A tryptophan on one strand of the ribosomal silencing factor RsfS offered its broad ring to a helical minibinder of 70 residues. Modeled structures supplied every contact and every effect on binding described here, and none has been tested by experiment.

Target sequence: MKKTKKGIADITQQELTDAIVEAIRIKKGEGITGLDLTHLNTSICNAFVIAHGSSSVQVKAIAESVEDQVRDLHQRKPYHREGFENSHWILLDYGSIIVHVFLKNYRDFYDLEGLWADGHRTDYAS

Starting binder: MKKIKKEYKEVIKEIKEAEKKDGNPPFFFIIYKRSTKDKLKNKSKEEKEKIMKNDLKYLKRFAKKLKKKN

Modelled complex:
Amino acid sequence: MKKTKKGIADITQQELTDAIVEAIRIKKGEGITGLDLTHLNTSICNAFVIAHGSSSVQVKAIAESVEDQVRDLHQRKPYHREGFENSHWILLDYGSIIVHVFLKNYRDFYDLEGLWADGHRTDYAS
Amino acid sequence: MKKIKKEYKEVIKEIKEAEKKDGNPPFFFIIYKRSTKDKLKNKSKEEKEKIMKNDLKYLKRFAKKLKKKN
């Protein structure tokens, strides 16, 4: 059975990814990385999109840009949005894609790319 | 299955406590809660067990990372 997302219109994972990546670029997010997890047979998600900013203010701005772009282009809100209080690590859960926006030193420590090295990595130009 | 569920629950609790202490988003708890509702909904017991074993691999890696922060 195909899995479909709720909403006005179903978008492809690629369309959602493109909106997220562009939103990160608008606020000068760095290290924009996709991890495709679909082959790992887990209950997590299909993909991560990971990026960082150099200050908590920028991290918050990047995450808000993602929310604005996805809402404006695709009329979608995340199922969960967390971490804005300190903006060291913000998570936006869109179901198939989870967006992680980190302050740089937090990204280096948690090393999600290393923990999920089995995933298929894509690096997007900033 | 009973052993996997217990192990999963214990690791999730450990991660949740650490994330709360550090002020991090409750990343794995959100994924776990949503995924058990959506991704495991129509899976057989055997399929659920396989998926949970795969999840547990990454949960344990992440739990180790959180402990090293101290």

That tryptophan, target W89, met binder F27 from helix 2 and F62 from helix 3. Binder R34 formed a salt bridge with target D93, while binder N54, D55 and Y58 lay along the target's L40 to S43 segment. The starting design served as the first lead.

## Variant 1: D22M and N24L

D22M in helix 1 and N24L in the following loop left predicted affinity about unchanged. Leucine stayed against target Y110 but gave up asparagine's hydrogen bond to it and the contact with target W89. Methionine reached target F109, perhaps compensating.

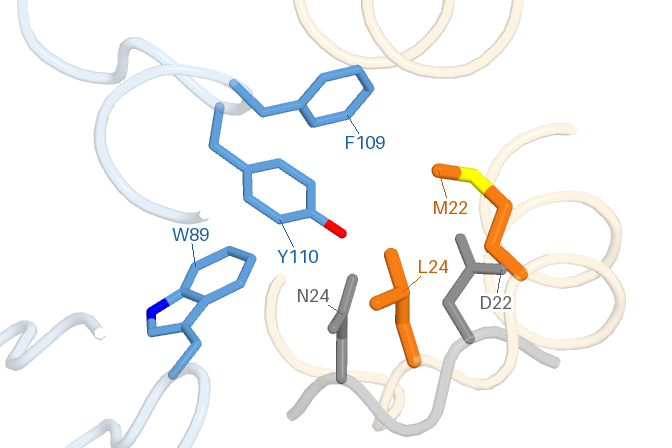
N24L and D22M, with old side chains in gray and new ones in orange, beside target W89, F109 and Y110 in blue. Dashes in these pictures mark polar contacts in a single prediction; the description keeps to bonds found in a majority of the models.

## Variant 2: G23Q and K69W

Pairing G23Q in the loop with K69W in helix 3 came out level in the prediction. Glycine's backbone hydrogen bond to target N86 disappeared, while tryptophan kept the contact with target F109 and extended to Y106. Neither substitution was retained.

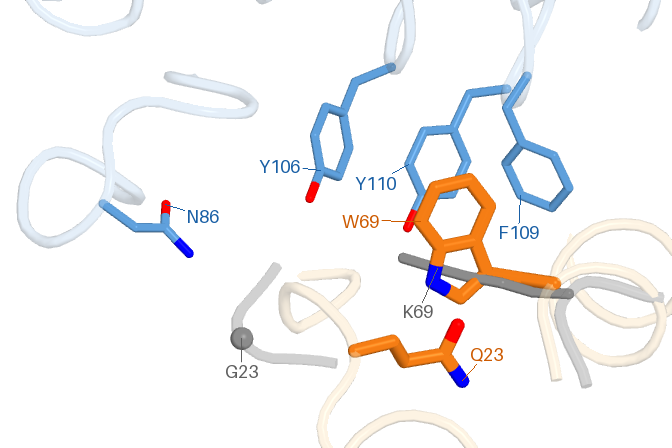
K69W and G23Q with target N86, Y106, F109 and Y110.

## Variant 3: Y32F and S35G

With Y32F and S35G in helix 2, the design came out far ahead in the prediction and became the current lead. Tyrosine had made no stable target contact, whereas phenylalanine settled against target I44 and W116. Glycine only grazed target S43 and I44. Shedding the hydroxyl plausibly suited the ring to this nonpolar patch, and glycine may have made room, but neither substitution was tested alone.

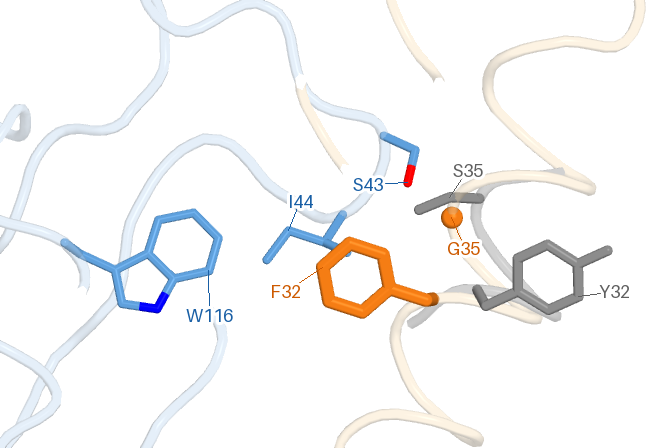
Y32F and S35G beside target S43, I44 and W116.

## Variant 4: I51Y and L66S

The helix 3 substitutions I51Y and L66S were expected to make little difference to affinity and were not kept. Tyrosine lay against target N41 and T42 instead of T42 and S43. The small serine retained little of leucine's contact with target Y110.

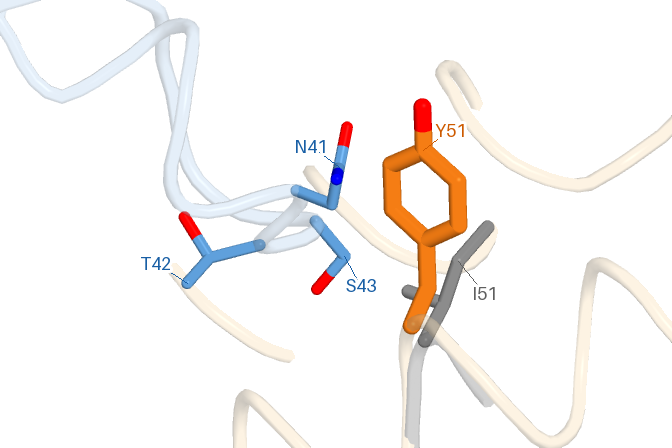
I51Y near target N41, T42 and S43.

## Variant 5: N24D and F28T

N24D, together with F28T in helix 2, fell far behind the current lead in the prediction. Aspartate preserved the hydrogen bond to target Y110, but threonine lost phenylalanine's contact with target W89. Removing that aromatic packing was a likely cause, although the new charge could also have contributed.

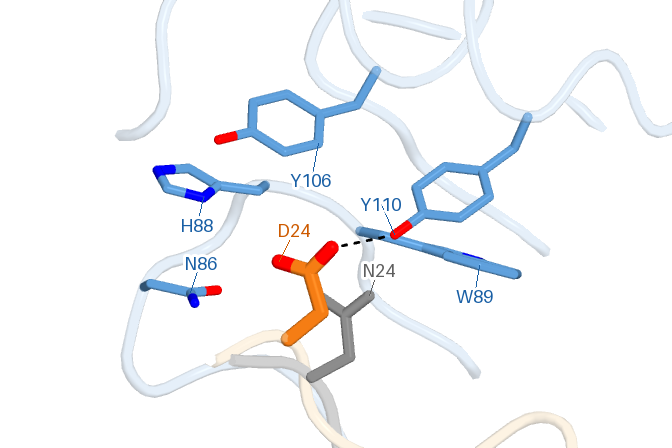
N24D among target N86, H88, W89, Y106 and Y110.

## Variant 6: I31L and N54S

Combining I31L in helix 2 with N54S in helix 3 was expected to reduce affinity sharply. Leucine still met target L91, D93 and I98 but missed I44, suggesting that the position of the side chain's branch mattered. Asparagine had hydrogen-bonded to the backbone of target L40 and N41; the shorter serine bonded only to L40, though it still touched N41.

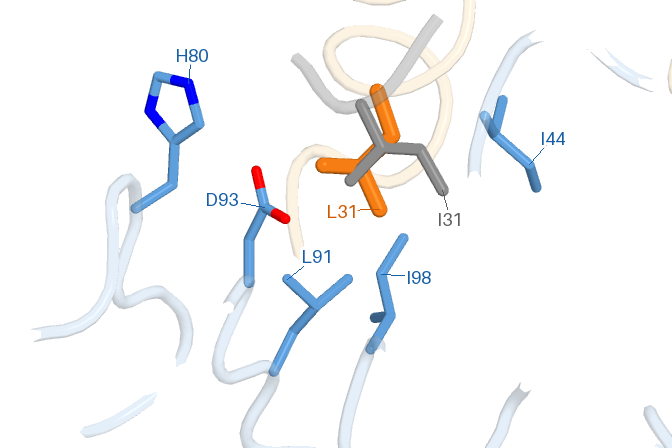
I31L with target I44, L91, D93 and I98.

## Variant 7: P25Y and Y58W

P25Y in the loop and Y58W in helix 3 put the design far behind in the prediction. Proline had rested against target E82 and G83, and its replacement found no lasting partner. Binder Y58 had touched target L40, T42 and W116 while hydrogen-bonding to D118. Tryptophan, bulkier and lacking the hydroxyl, kept only target W116.

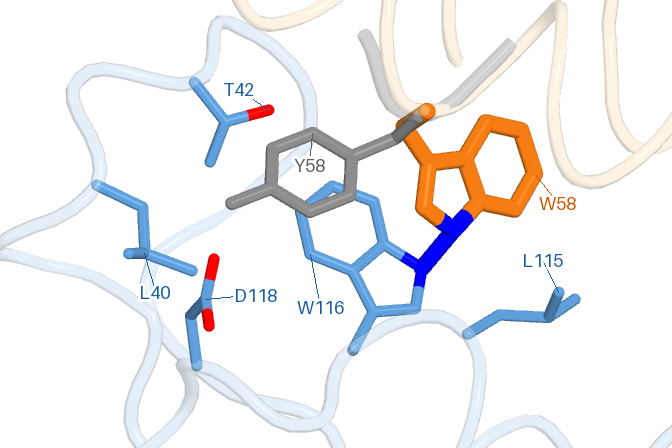
Y58W beside target L40, T42, W116 and D118.

## Variant 8: R34W and Y58I

For R34W with Y58I, a large reduction in affinity was expected. Tryptophan merely brushed target H80, forfeiting arginine's salt bridge to target D93 and hydrogen bond to the I44 backbone. Isoleucine at binder position 58 held only target W116. As in the previous variant, the losses suggested that tyrosine's combination of ring and hydroxyl suited this partly nonpolar, partly acidic surface.

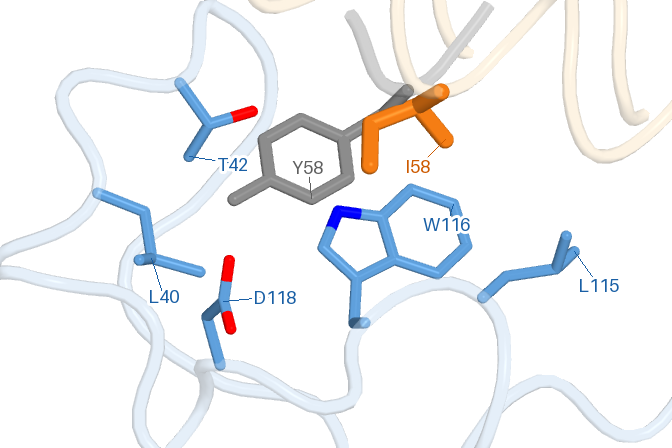
Y58I near target L40, T42, W116 and D118.

## Variant 9: T36S and N54S

T36S in helix 2, paired with N54S, came out far behind in the prediction. Binder S36 gained a hydrogen bond to target S43, but binder S54 again lacked the bond to the target N41 backbone. The repeat pointed toward a need for asparagine's amide without isolating it; binder D22 and P25 also lost contacts.

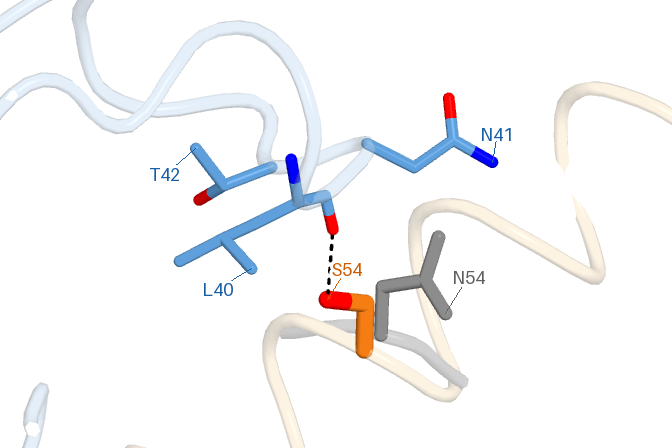
N54S alongside target L40, N41 and T42.

## Variant 10: N54D and F62R

Introducing N54D and F62R into helix 3 was expected to reduce affinity greatly. Aspartate, which lacks asparagine's hydrogen-bond donor, lost the bonds to the backbone of target L40 and N41. Arginine remained against target Y110 and L115 but lost W89, and its charge probably suited those hydrophobic neighbors poorly.

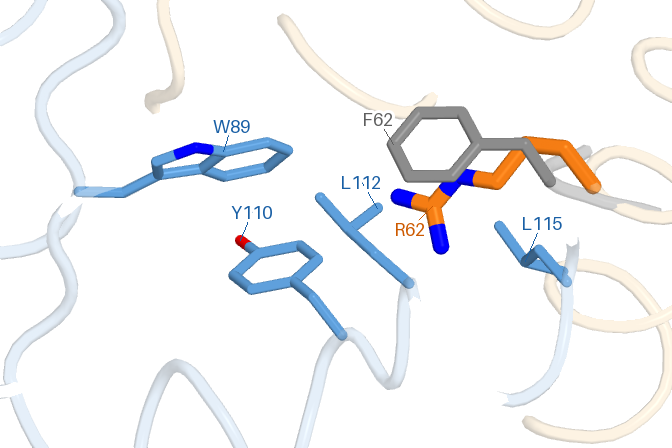
F62R among target W89, Y110, L112 and L115.

## Variant 11: T36L and K39N

T36L and K39N in helix 2 were expected to enhance affinity, and both joined Y32F and S35G in the current lead. Lysine had hydrogen-bonded to the backbone of target T42; asparagine bonded to that of S43 instead. Leucine, like threonine before it, scarcely reached target S43. Elsewhere, binder F28 gained contact with target W116, and binder R34 bonded to the target G95 backbone, so the helix may have seated better overall.

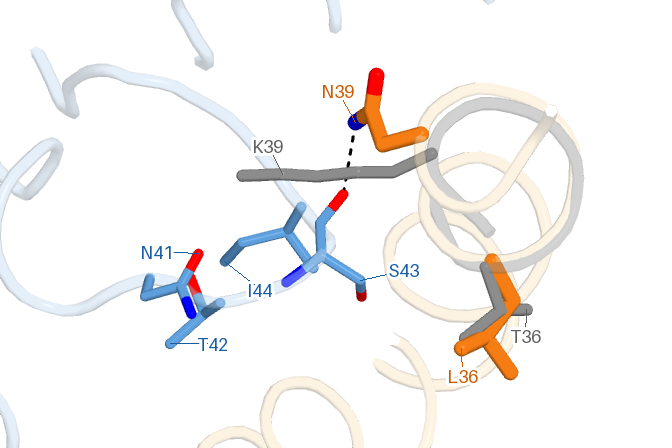
K39N and T36L beside target N41, T42, S43 and I44.

## Variant 12: K43L and F62Y

The prediction placed K43L with F62Y about even with the current lead, which stayed unchanged. Binder position 43, in a loop, made no persistent target contact with either side chain. Tyrosine at 62 lost target Y110 but preserved the packing against W89 and L115.

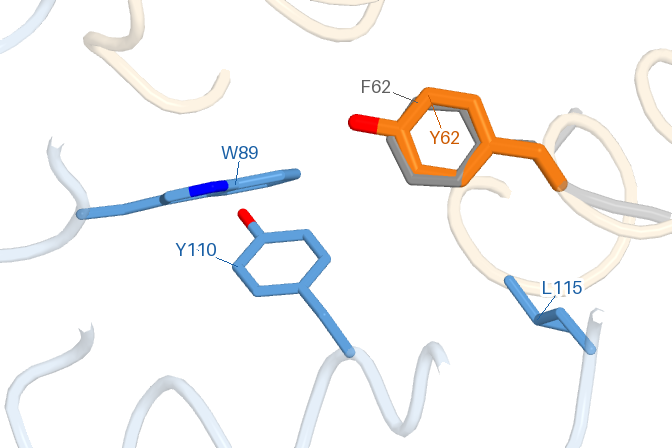
F62Y with target W89, Y110 and L115.

## Variant 13: F28Y and D55F

The variant carrying F28Y and D55F came out far behind in the prediction. Tyrosine at 28 lost the contacts with target W89 and W116. Phenylalanine at 55 touched target T42, I44 and W116 but sacrificed aspartate's hydrogen bonds to the side chain and backbone of target S43. The added nonpolar contact apparently could not offset these losses.

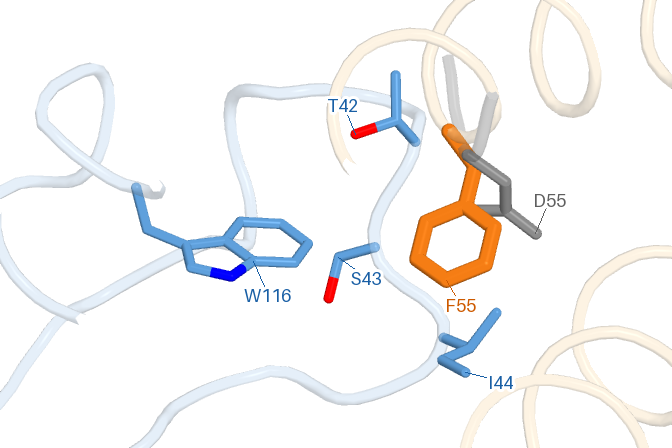
D55F near target T42, S43, I44 and W116.

## Variant 14: I30Y and N39V

A steep drop in affinity was expected from I30Y and N39V in helix 2. Valine touched target S43 without asparagine's bond to its backbone. Tyrosine left target E82 and hydrogen-bonded to D93, while binder R34 lost its contacts with target Y79 and G95. The larger ring may have crowded the arginine.

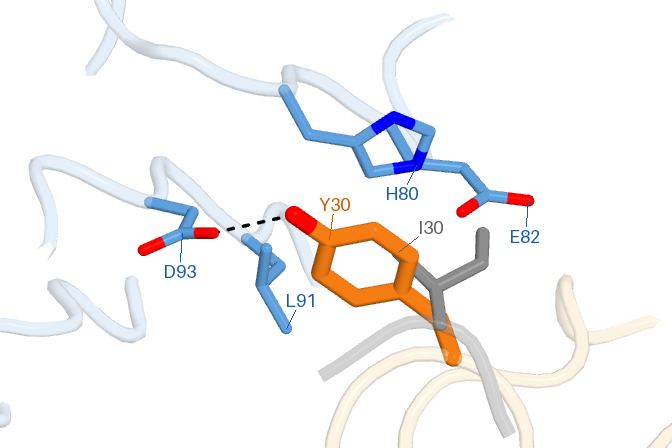
I30Y beside target H80, E82, L91 and D93.

## Variant 15: F27Y and F62Y

F27Y with F62Y left expected affinity much the same, and the current lead stood. Binder Y27 lost target G83 but kept E82, W89 and L91, adding a hydrogen bond to the W89 backbone. Binder Y62 retained all of phenylalanine's partners. Both positions seemed to tolerate a hydroxyl.

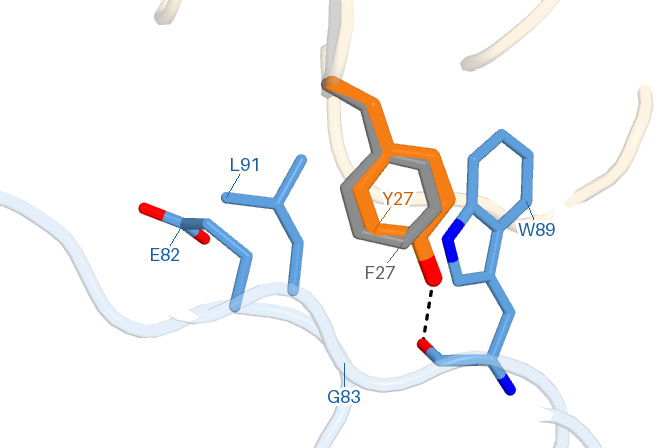
F27Y among target E82, G83, W89 and L91.

## Variant 16: R34I and K69F

Together, R34I and K69F landed far behind in the prediction. Phenylalanine touched target F109 as lysine had. Isoleucine kept only target H80, losing the D93 salt bridge and the hydrogen bonds to the I44 and G95 backbone. Removing arginine was therefore the likelier cause, consistent with the R34W variant.

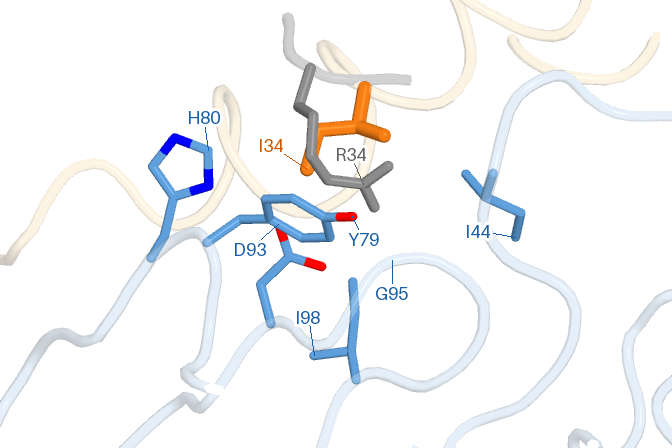
R34I with target I44, Y79, H80, D93 and G95.

## The resulting design

The best design overall was variant 11, carrying Y32F, S35G, T36L and K39N. It came out far ahead of the start in the prediction, with a confidently modeled interface.

Final binder: MKKIKKEYKEVIKEIKEAEKKDGNPPFFFIIFKRGLKDNLKNKSKEEKEKIMKNDLKYLKRFAKKLKKKN

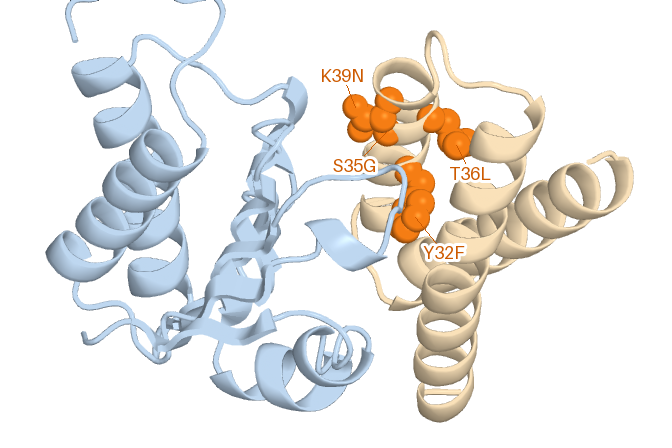
The final complex, with the target in pale blue, the binder in pale orange and side chains differing from the start as orange spheres.

## What the predictions favored

Because substitutions came in pairs, preferences at single positions remained inferences. The predictions favored a nonpolar binder face against target I44, W89, L91 and W116, with phenylalanine at binder positions 28 and 32, isoleucine at 31, and either phenylalanine or tyrosine at 27 and 62.

Around that face, they favored precisely placed polar groups: binder R34 for target D93, binder Y58 for target D118, and binder N39, N54 and D55 for the target backbone from L40 to S43. Binder positions 22, 23, 43, 51, 66 and 69 appeared more forgiving.

The predictions argued against replacing those polar side chains with hydrophobic ones, shortening or charging binder N54, putting threonine or tyrosine at 28, crowding binder R34, or placing a charge at 62 beside target W89.